# Antibody design against a NifU domain protein

The target is the NIF system FeS cluster assembly NifU C-terminal domain-containing protein from Myxococcia: MQQVIDDVLNPLLQKDASSIELLDVGEDEVVVRVTGRAAFGVGSEYVRSGVIEAALRKVVGDDCTIRIEKAIPKVKRRS

Starting antibody Fv, with heavy (HC) and light (LC) chains each numbered sequentially: VH: EVQLVQSGAEVKKPGSSVKVSCKASGGTFSSSIISWVRQAPGQGLEWMGGIIIVFGITNYAQKFQGRVTITADESTSTAYMELSSLRSEDTAVYYCARGSNTSGGFEIWGQGTLVTVSS VL: NFMLTQPHSVSESPGKTVTISCTRSSGNKIGKSIYWYQQRPGSAPTTVIYRGDKRPSGVPDRFSGSIDSSSNSASLTISGLKTEDEADYYCQSYDLKTLIWVFGGGTKLTVL

This is the structural model for those sequences.
Amino acid sequence: MQQVIDDVLNPLLQKDASSIELLDVGEDEVVVRVTGRAAFGVGSEYVRSGVIEAALRKVVGDDCTIRIEKAIPKVKRRS
Amino acid sequence: EVQLVQSGAEVKKPGSSVKVSCKASGGTFSSSIISWVRQAPGQGLEWMGGIIIVFGITNYAQKFQGRVTITADESTSTAYMELSSLRSEDTAVYYCARGSNTSGGFEIWGQGTLVTVSS
Amino acid sequence: NFMLTQPHSVSESPGKTVTISCTRSSGNKIGKSIYWYQQRPGSAPTTVIYRGDKRPSGVPDRFSGSIDSSSNSASLTISGLKTEDEADYYCQSYDLKTLIWVFGGGTKLTVL
């Protein structure tokens, strides 16, 4: 699963100021977190369903729940 | 309409390698997941590994890690399984199997390739 | 890194019902990624159940599959047994974390 995240999804998402990380793999559930434009940008729902979910579905099948958590990346501030 | 046609039977000496081909006809090869399964005489089915062709990702059973290599050539719609450092225990029928995704499992099977390893 | 355990053999008379078990070793619970294959001598396997309880087109409805999460097992049930059902049966599972497939050891069904 991590190889799909690292070698397939992150390269695609990074081109659109986005990233994805694997949070958990259960018996019938996979949980990922999306950061950046793919979380909250214009058309992001299409990216999550049409790109992220579609790619994951290829490897997890039709009966697995795919949960996509959406997060804004925390920017480290210097004072 | 989808078929998987495997290369012919082979006789090999211990310590050598074998490379079995699996040519797909019909359907979309790039969307396939191809697995390799072997069956020694009188024994059960044993998954060796597979390739998710669209992603180029391979996974192998731990037993075969380091000895098996699975590749695909999209231009010829052909998958390959190479097993190295052959032993007599590797004598088996080797099958390729295809699914469009994991939900269907192994929907289509090749006819099998007998590999005999003898001195 | 799990195993699927099947009985080595089962037998039953024509017209009766047989159940073949498939138990996953300790660790992760058995999910819906359970598949059953029939193999007659000299032939490649064919699917009789996929995703735990679904039948491919052409498979008779006397073949059924079920999952029992409390015992961490799956079952293939064949009712109205026919002599043509005499074959080897394998369960198989897919691990979502590692993306690997595991076969059970197989069960020889004899129809007496």

All structures and outcomes here come from computed predictions, not measurements.

## HC F55Y and LC L96I

Problem: HC F55 rests against target V8, A55 and K58, and LC L96 against target V60. How do tyrosine and isoleucine compare with the template, the best design so far?

Solution: The candidate scores below it and has no reliable pose. The added hydroxyl or altered branching may fit these largely nonpolar patches poorly.

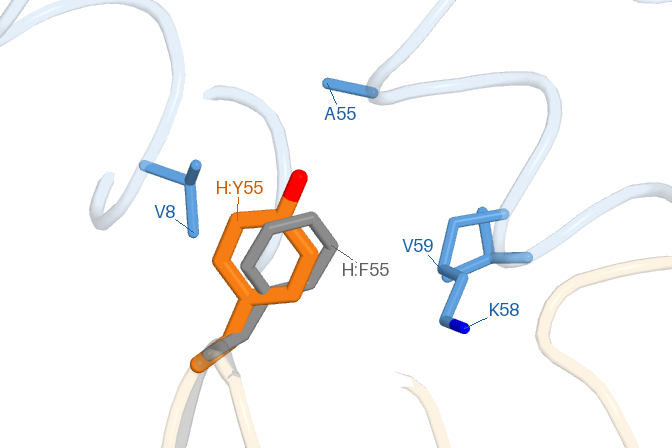
HC F55Y overlaid on the template pose, old side chain gray and new orange, with target V8, A55, K58 and V59 in blue. In every panel, a dashed line is a polar contact in that particular model; the text follows the consensus of the predictions, so the two can differ.

## HC I33Y and HC I57N

Problem: HC I33 grazes target K58, while HC I57 lies against target Q3, V4 and V8. What do tyrosine and asparagine do?

Solution: They are predicted to destabilize the complex. Placement is uncertain, but asparagine may be too polar for the valines, or tyrosine too bulky.

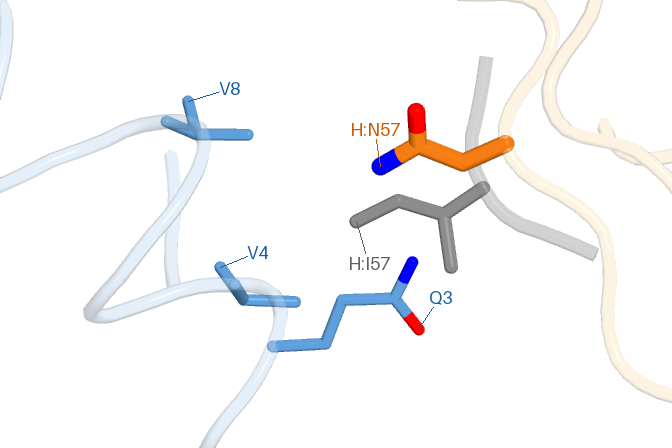
HC I57N overlaid on the template pose, with target Q3, V4 and V8.

## HC T58H and LC N28Y

Problem: HC T58 just reaches target Q3, and LC N28 brushes target E27. Do rings here matter?

Solution: The candidate scores about level. HC H58 still skims Q3, LC Y28 finds no lasting partner, and LC K29 loses its backbone hydrogen bond to E27. Both changed positions seem peripheral.

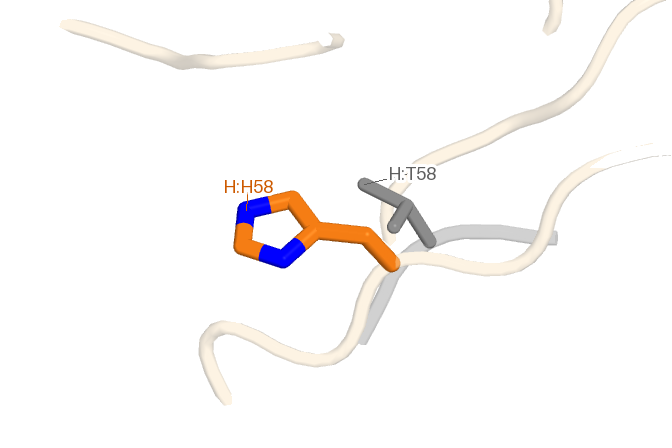
HC T58H, with no target residue close enough to draw.

## HC T102S and LC L96Y

Problem: HC T102 contacts target V59 and hydrogen-bonds to the target G61 backbone; LC L96 meets target V60. What if the first shrinks and the second grows?

Solution: The prediction hardly moves. LC Y96 spans target E27, V60 and C64, but HC S102 only grazes the target, and HC S103 loses its bond to target D62. Gains and losses may cancel.

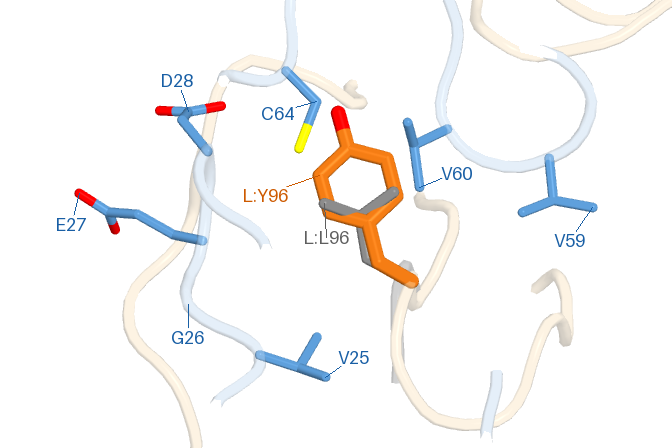
LC L96Y with target E27, V60 and C64.

## HC F55W and LC L99S

Problem: HC F55 touches target V8, A55 and K58, and LC L99 touches target M1. How do tryptophan and serine fare?

Solution: The pair comes out behind in the prediction, without a dependable pose. Tryptophan may crowd the helices, or serine may forfeit nonpolar contact with M1.

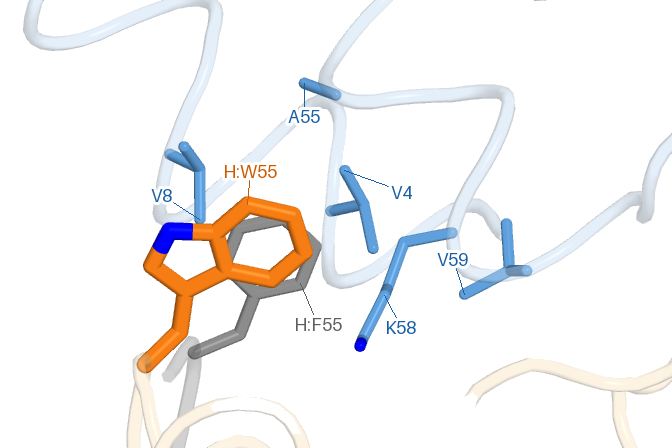
HC F55W with target V4, V8, A55, K58 and V59.

## LC L96Y and LC K97L

Problem: LC L96 contacts target V60, while LC K97 lies on target V25 and bonds backbone to backbone with target M1. What follows from tyrosine and leucine side by side?

Solution: This candidate scores below the template, and its contacts are unresolved. Since LC L96Y is tolerated alongside HC T102S, the cost may lie in this particular pairing.

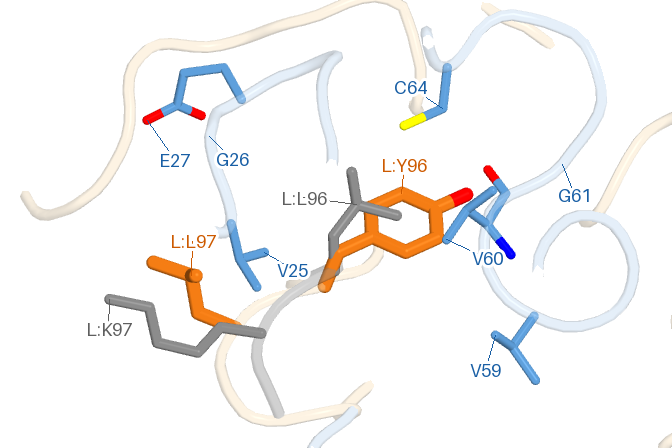
LC L96Y and LC K97L overlaid on the template pose, with target V25, E27 and V60.

## HC N101F and LC R51N

Problem: HC N101 leans on target K58, and LC R51 forms salt bridges with target D62 and D63. What happens with phenylalanine and asparagine?

Solution: The changes are predicted to destabilize the complex. No clear pose emerges; losing the charge facing two aspartates is a plausible cause, though phenylalanine may contribute.

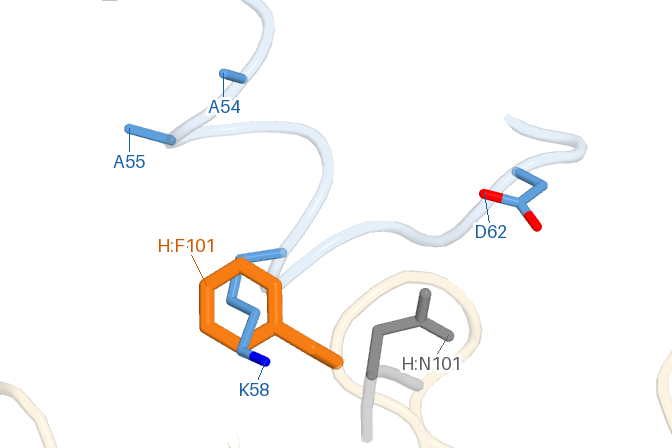
HC N101F overlaid on the template pose, with target A54, A55, K58 and D62.

## HC I57V and HC T102V

Problem: HC I57 covers target Q3, V4 and V8, while HC T102 engages target V59 and G61. What does valine at both do?

Solution: The result is roughly a tie. HC V57 only brushes Q3 and V8, while HC V102 gives up the G61 hydrogen bond and sits against target V59 and V60, perhaps an even trade.

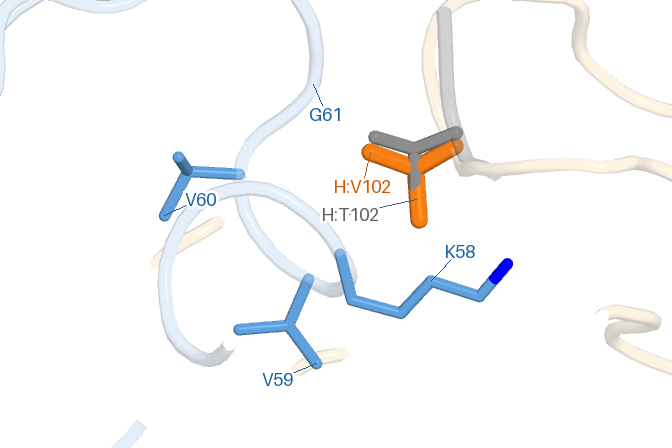
HC T102V with target K58, V59, V60 and G61.

## HC T102S and LC L99D

Problem: HC T102 meets target V59 and G61, and LC L99 rests on target M1. How do serine and aspartate compare?

Solution: They score below the template, with no trustworthy placement. HC T102S is tolerated in an earlier pairing, so suspicion falls on putting a charge beside the nonpolar M1 side chain.

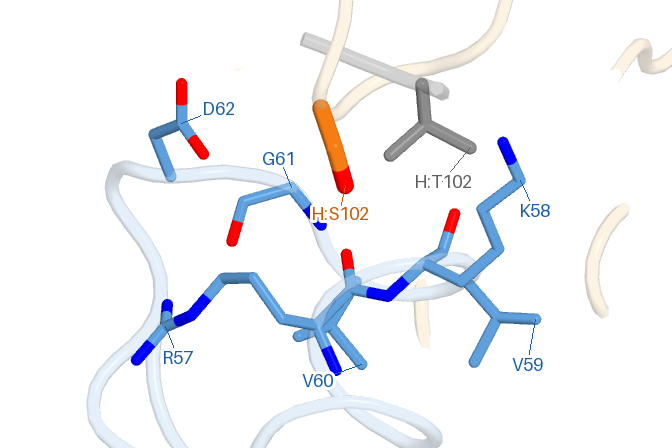
HC T102S overlaid on the template pose, with target V59, G61 and D62.

## LC Y94R and LC L96A

Problem: LC Y94 hydrogen-bonds to the target V59 backbone, and LC L96 touches target V60. What do arginine and alanine bring?

Solution: Candidate and template score about alike. LC R94 bonds to the backbones of V59 and V60, and LC A96 contacts target E27. HC F55 and LC L99 gain nonpolar contacts, possibly offsetting those lost by HC S31, S100 and T102.

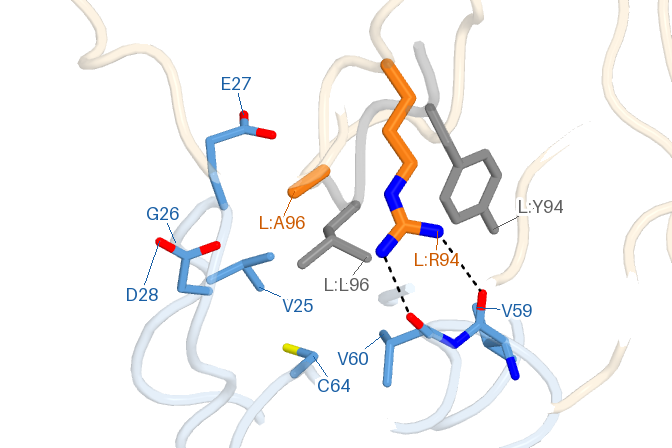
LC Y94R and LC L96A with target E27, V59 and V60.

## LC N28H and LC L96A

Problem: LC N28 skims target E27, and LC L96 meets target V60. How does the same alanine fare with histidine as its partner?

Solution: This pair comes out behind in the prediction and cannot be placed reliably. Without LC R94 to compensate, alanine may leave V60 uncovered, although histidine's effect is not isolated.

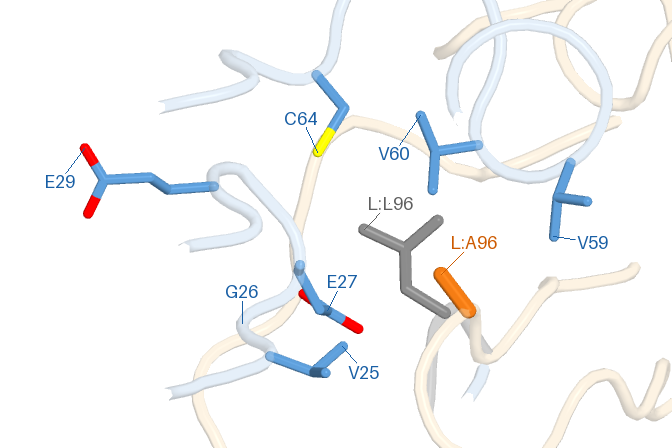
LC L96A with target V25, E27, V60 and C64.

## HC S100W and LC L96E

Problem: The HC S100 backbone hydrogen-bonds to target K58, and LC L96 lies against target V60. What do tryptophan and glutamate do?

Solution: Together they are predicted to destabilize the complex, leaving the pose uncertain. Tryptophan may lack room, or glutamate may sit poorly between V60 and the acidic target E27.

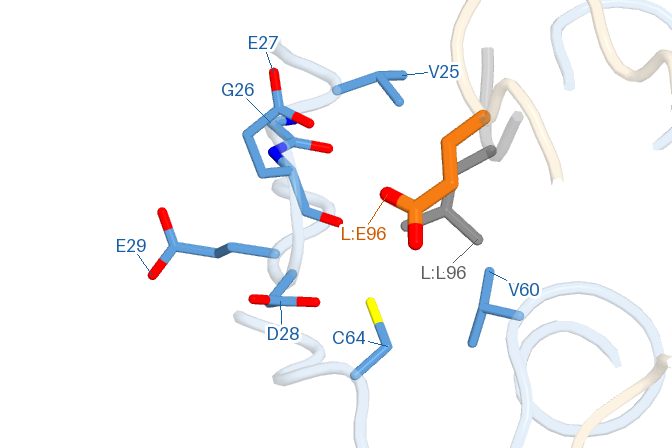
LC L96E overlaid on the template pose, with target E27, D28, E29 and V60.

## HC T102V and LC K97L

Problem: HC T102 engages target V59 and G61; LC K97 engages target M1 and V25. What if both become nonpolar?

Solution: The candidate scores above the template and replaces it. HC V102 bonds backbone to backbone with V59, while LC L97 keeps the old contacts and adds a backbone bond to target Q2. HC I52, T58 and N101 gain contacts, as HC S31, S100 and S103 lose earlier hydrogen bonds. Neither change brings a gain in its previous pairing, so together they may reseat the antibody against the target's valines.

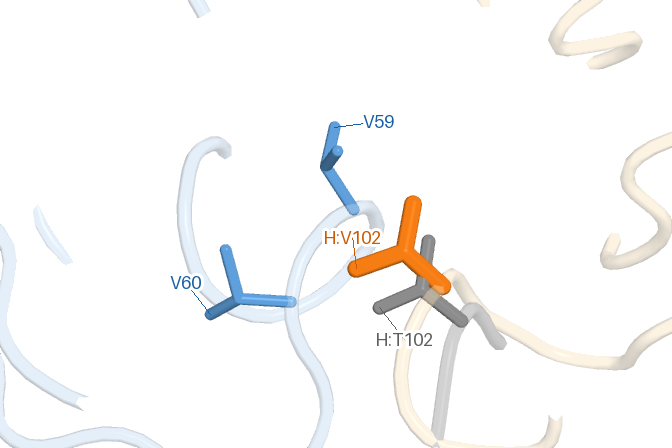
HC T102V with target V59 and V60, the old binder overlaid on the new pose.

## HC S103P and LC G31F

Problem: In the new template, HC S103 hydrogen-bonds to the target V60 backbone, and LC G31 grazes target E27. How do proline and phenylalanine fare?

Solution: They score far below the template, with no credible pose. Proline removes a hydrogen-bond donor and replacing glycine restricts the backbone, so either loop may be distorted.

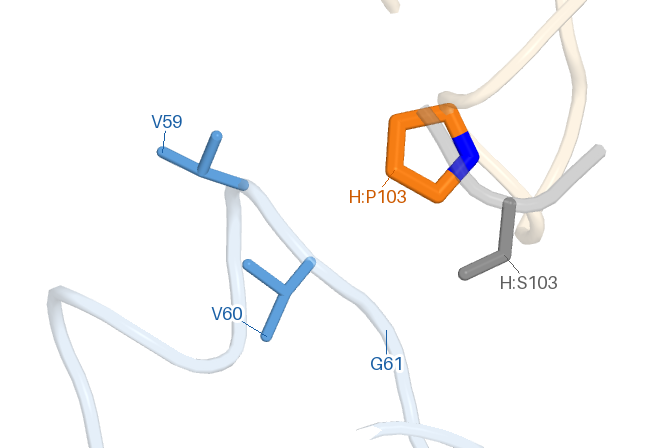
HC S103P overlaid on the template pose, with target V59, V60 and G61.

## HC I34A and LC S33T

Problem: HC I34 has no consistent target contact, and the LC S33 backbone bonds to target E27. Do alanine and threonine matter?

Solution: The prediction is essentially unchanged, and the template stays. LC T33 rests on E27, perhaps balancing the loss of HC I57's contact with target V8 and LC L96's backbone bond to target M1.

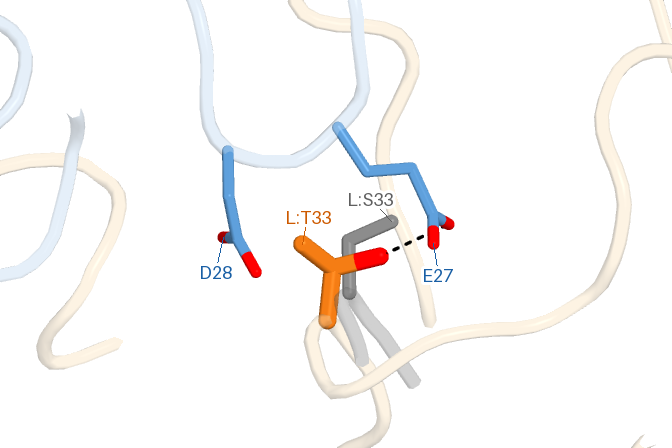
LC S33T with target E27 and D28.

## HC I57V and HC S100A

Problem: HC I57 lies across target Q3, V4 and V8, while HC S100 just reaches target K58. What does trimming both do?

Solution: The candidate comes out far ahead in the prediction and becomes the template. HC V57 keeps only Q3, and HC A100 still grazes K58. HC F55 gains target V4, LC L96 gains target V60, and HC S103 shifts its hydrogen bond from V60 to target D63. Smaller side chains may let their neighbors settle closer, but neither change earns sole credit.

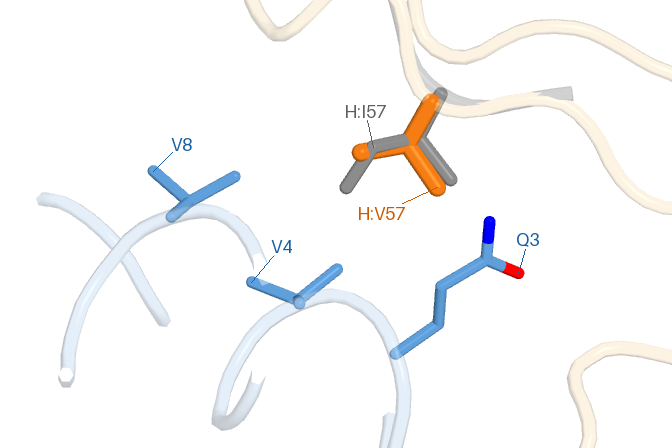
HC I57V with target Q3, V4 and V8.

## LC S33K and LC L96M

Problem: LC S33 hydrogen-bonds to target E27. LC L96 contacts target V25, V30 and V60 and shares a backbone bond with target M1. What do longer side chains do?

Solution: They are predicted to destabilize the complex. LC K33 bonds to the V60 backbone instead of E27, and LC M96 trades V30 and M1 for target C64. Contacts with target K58 return, but HC I52 and F55 lose target V59, suggesting a shift away from the nonpolar patch.

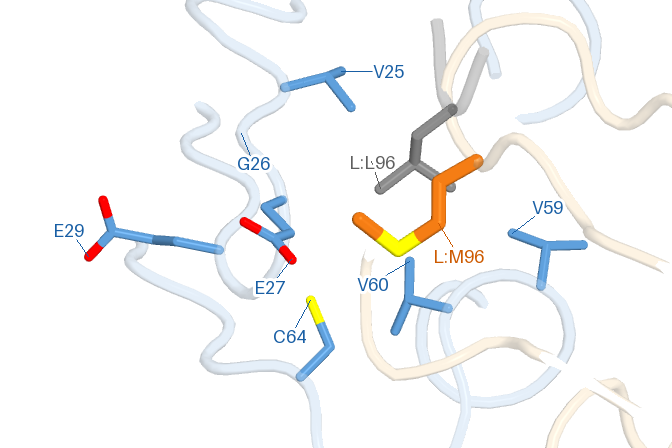
LC L96M with target V25, V60 and C64.

## What the target wants from a binder

The best design carries HC I57V, HC S100A, HC T102V and LC K97L, and scores far above the start, with a moderately confident predicted interface: VH: EVQLVQSGAEVKKPGSSVKVSCKASGGTFSSSIISWVRQAPGQGLEWMGGIIIVFGVTNYAQKFQGRVTITADESTSTAYMELSSLRSEDTAVYYCARGANVSGGFEIWGQGTLVTVSS VL: NFMLTQPHSVSESPGKTVTISCTRSSGNKIGKSIYWYQQRPGSAPTTVIYRGDKRPSGVPDRFSGSIDSSSNSASLTISGLKTEDEADYYCQSYDLLTLIWVFGGGTKLTVL

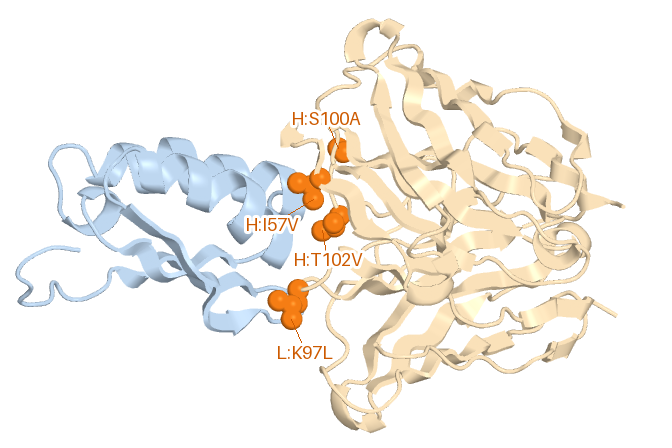
The final complex, target pale blue and binder pale orange, with changed side chains as orange spheres.

The predictions favor nonpolar side chains over the target's valines. HC F55 covers target V4, V8, A55, K58 and V59, while HC I52, N101 and V102 also gather around V59. Leucines at LC 96, 97 and 99 together cover target M1, V25, V30, V59 and V60, with backbone bonds to target M1 and Q2. The smaller HC V57 and A100 are favored as a pair in this setting.

Acidic target residues take polar or positive partners: D63 pairs with LC R51 and HC S103, and E27 with LC R24 and S33.

Because changes come in pairs, the cautions are tentative. The predictions disfavor candidates with larger rings at HC 55, bulky aromatics at HC 100 or 101, acids at LC 96 or 99, or loss of LC R51, and most strongly the one pairing HC S103P with LC G31F.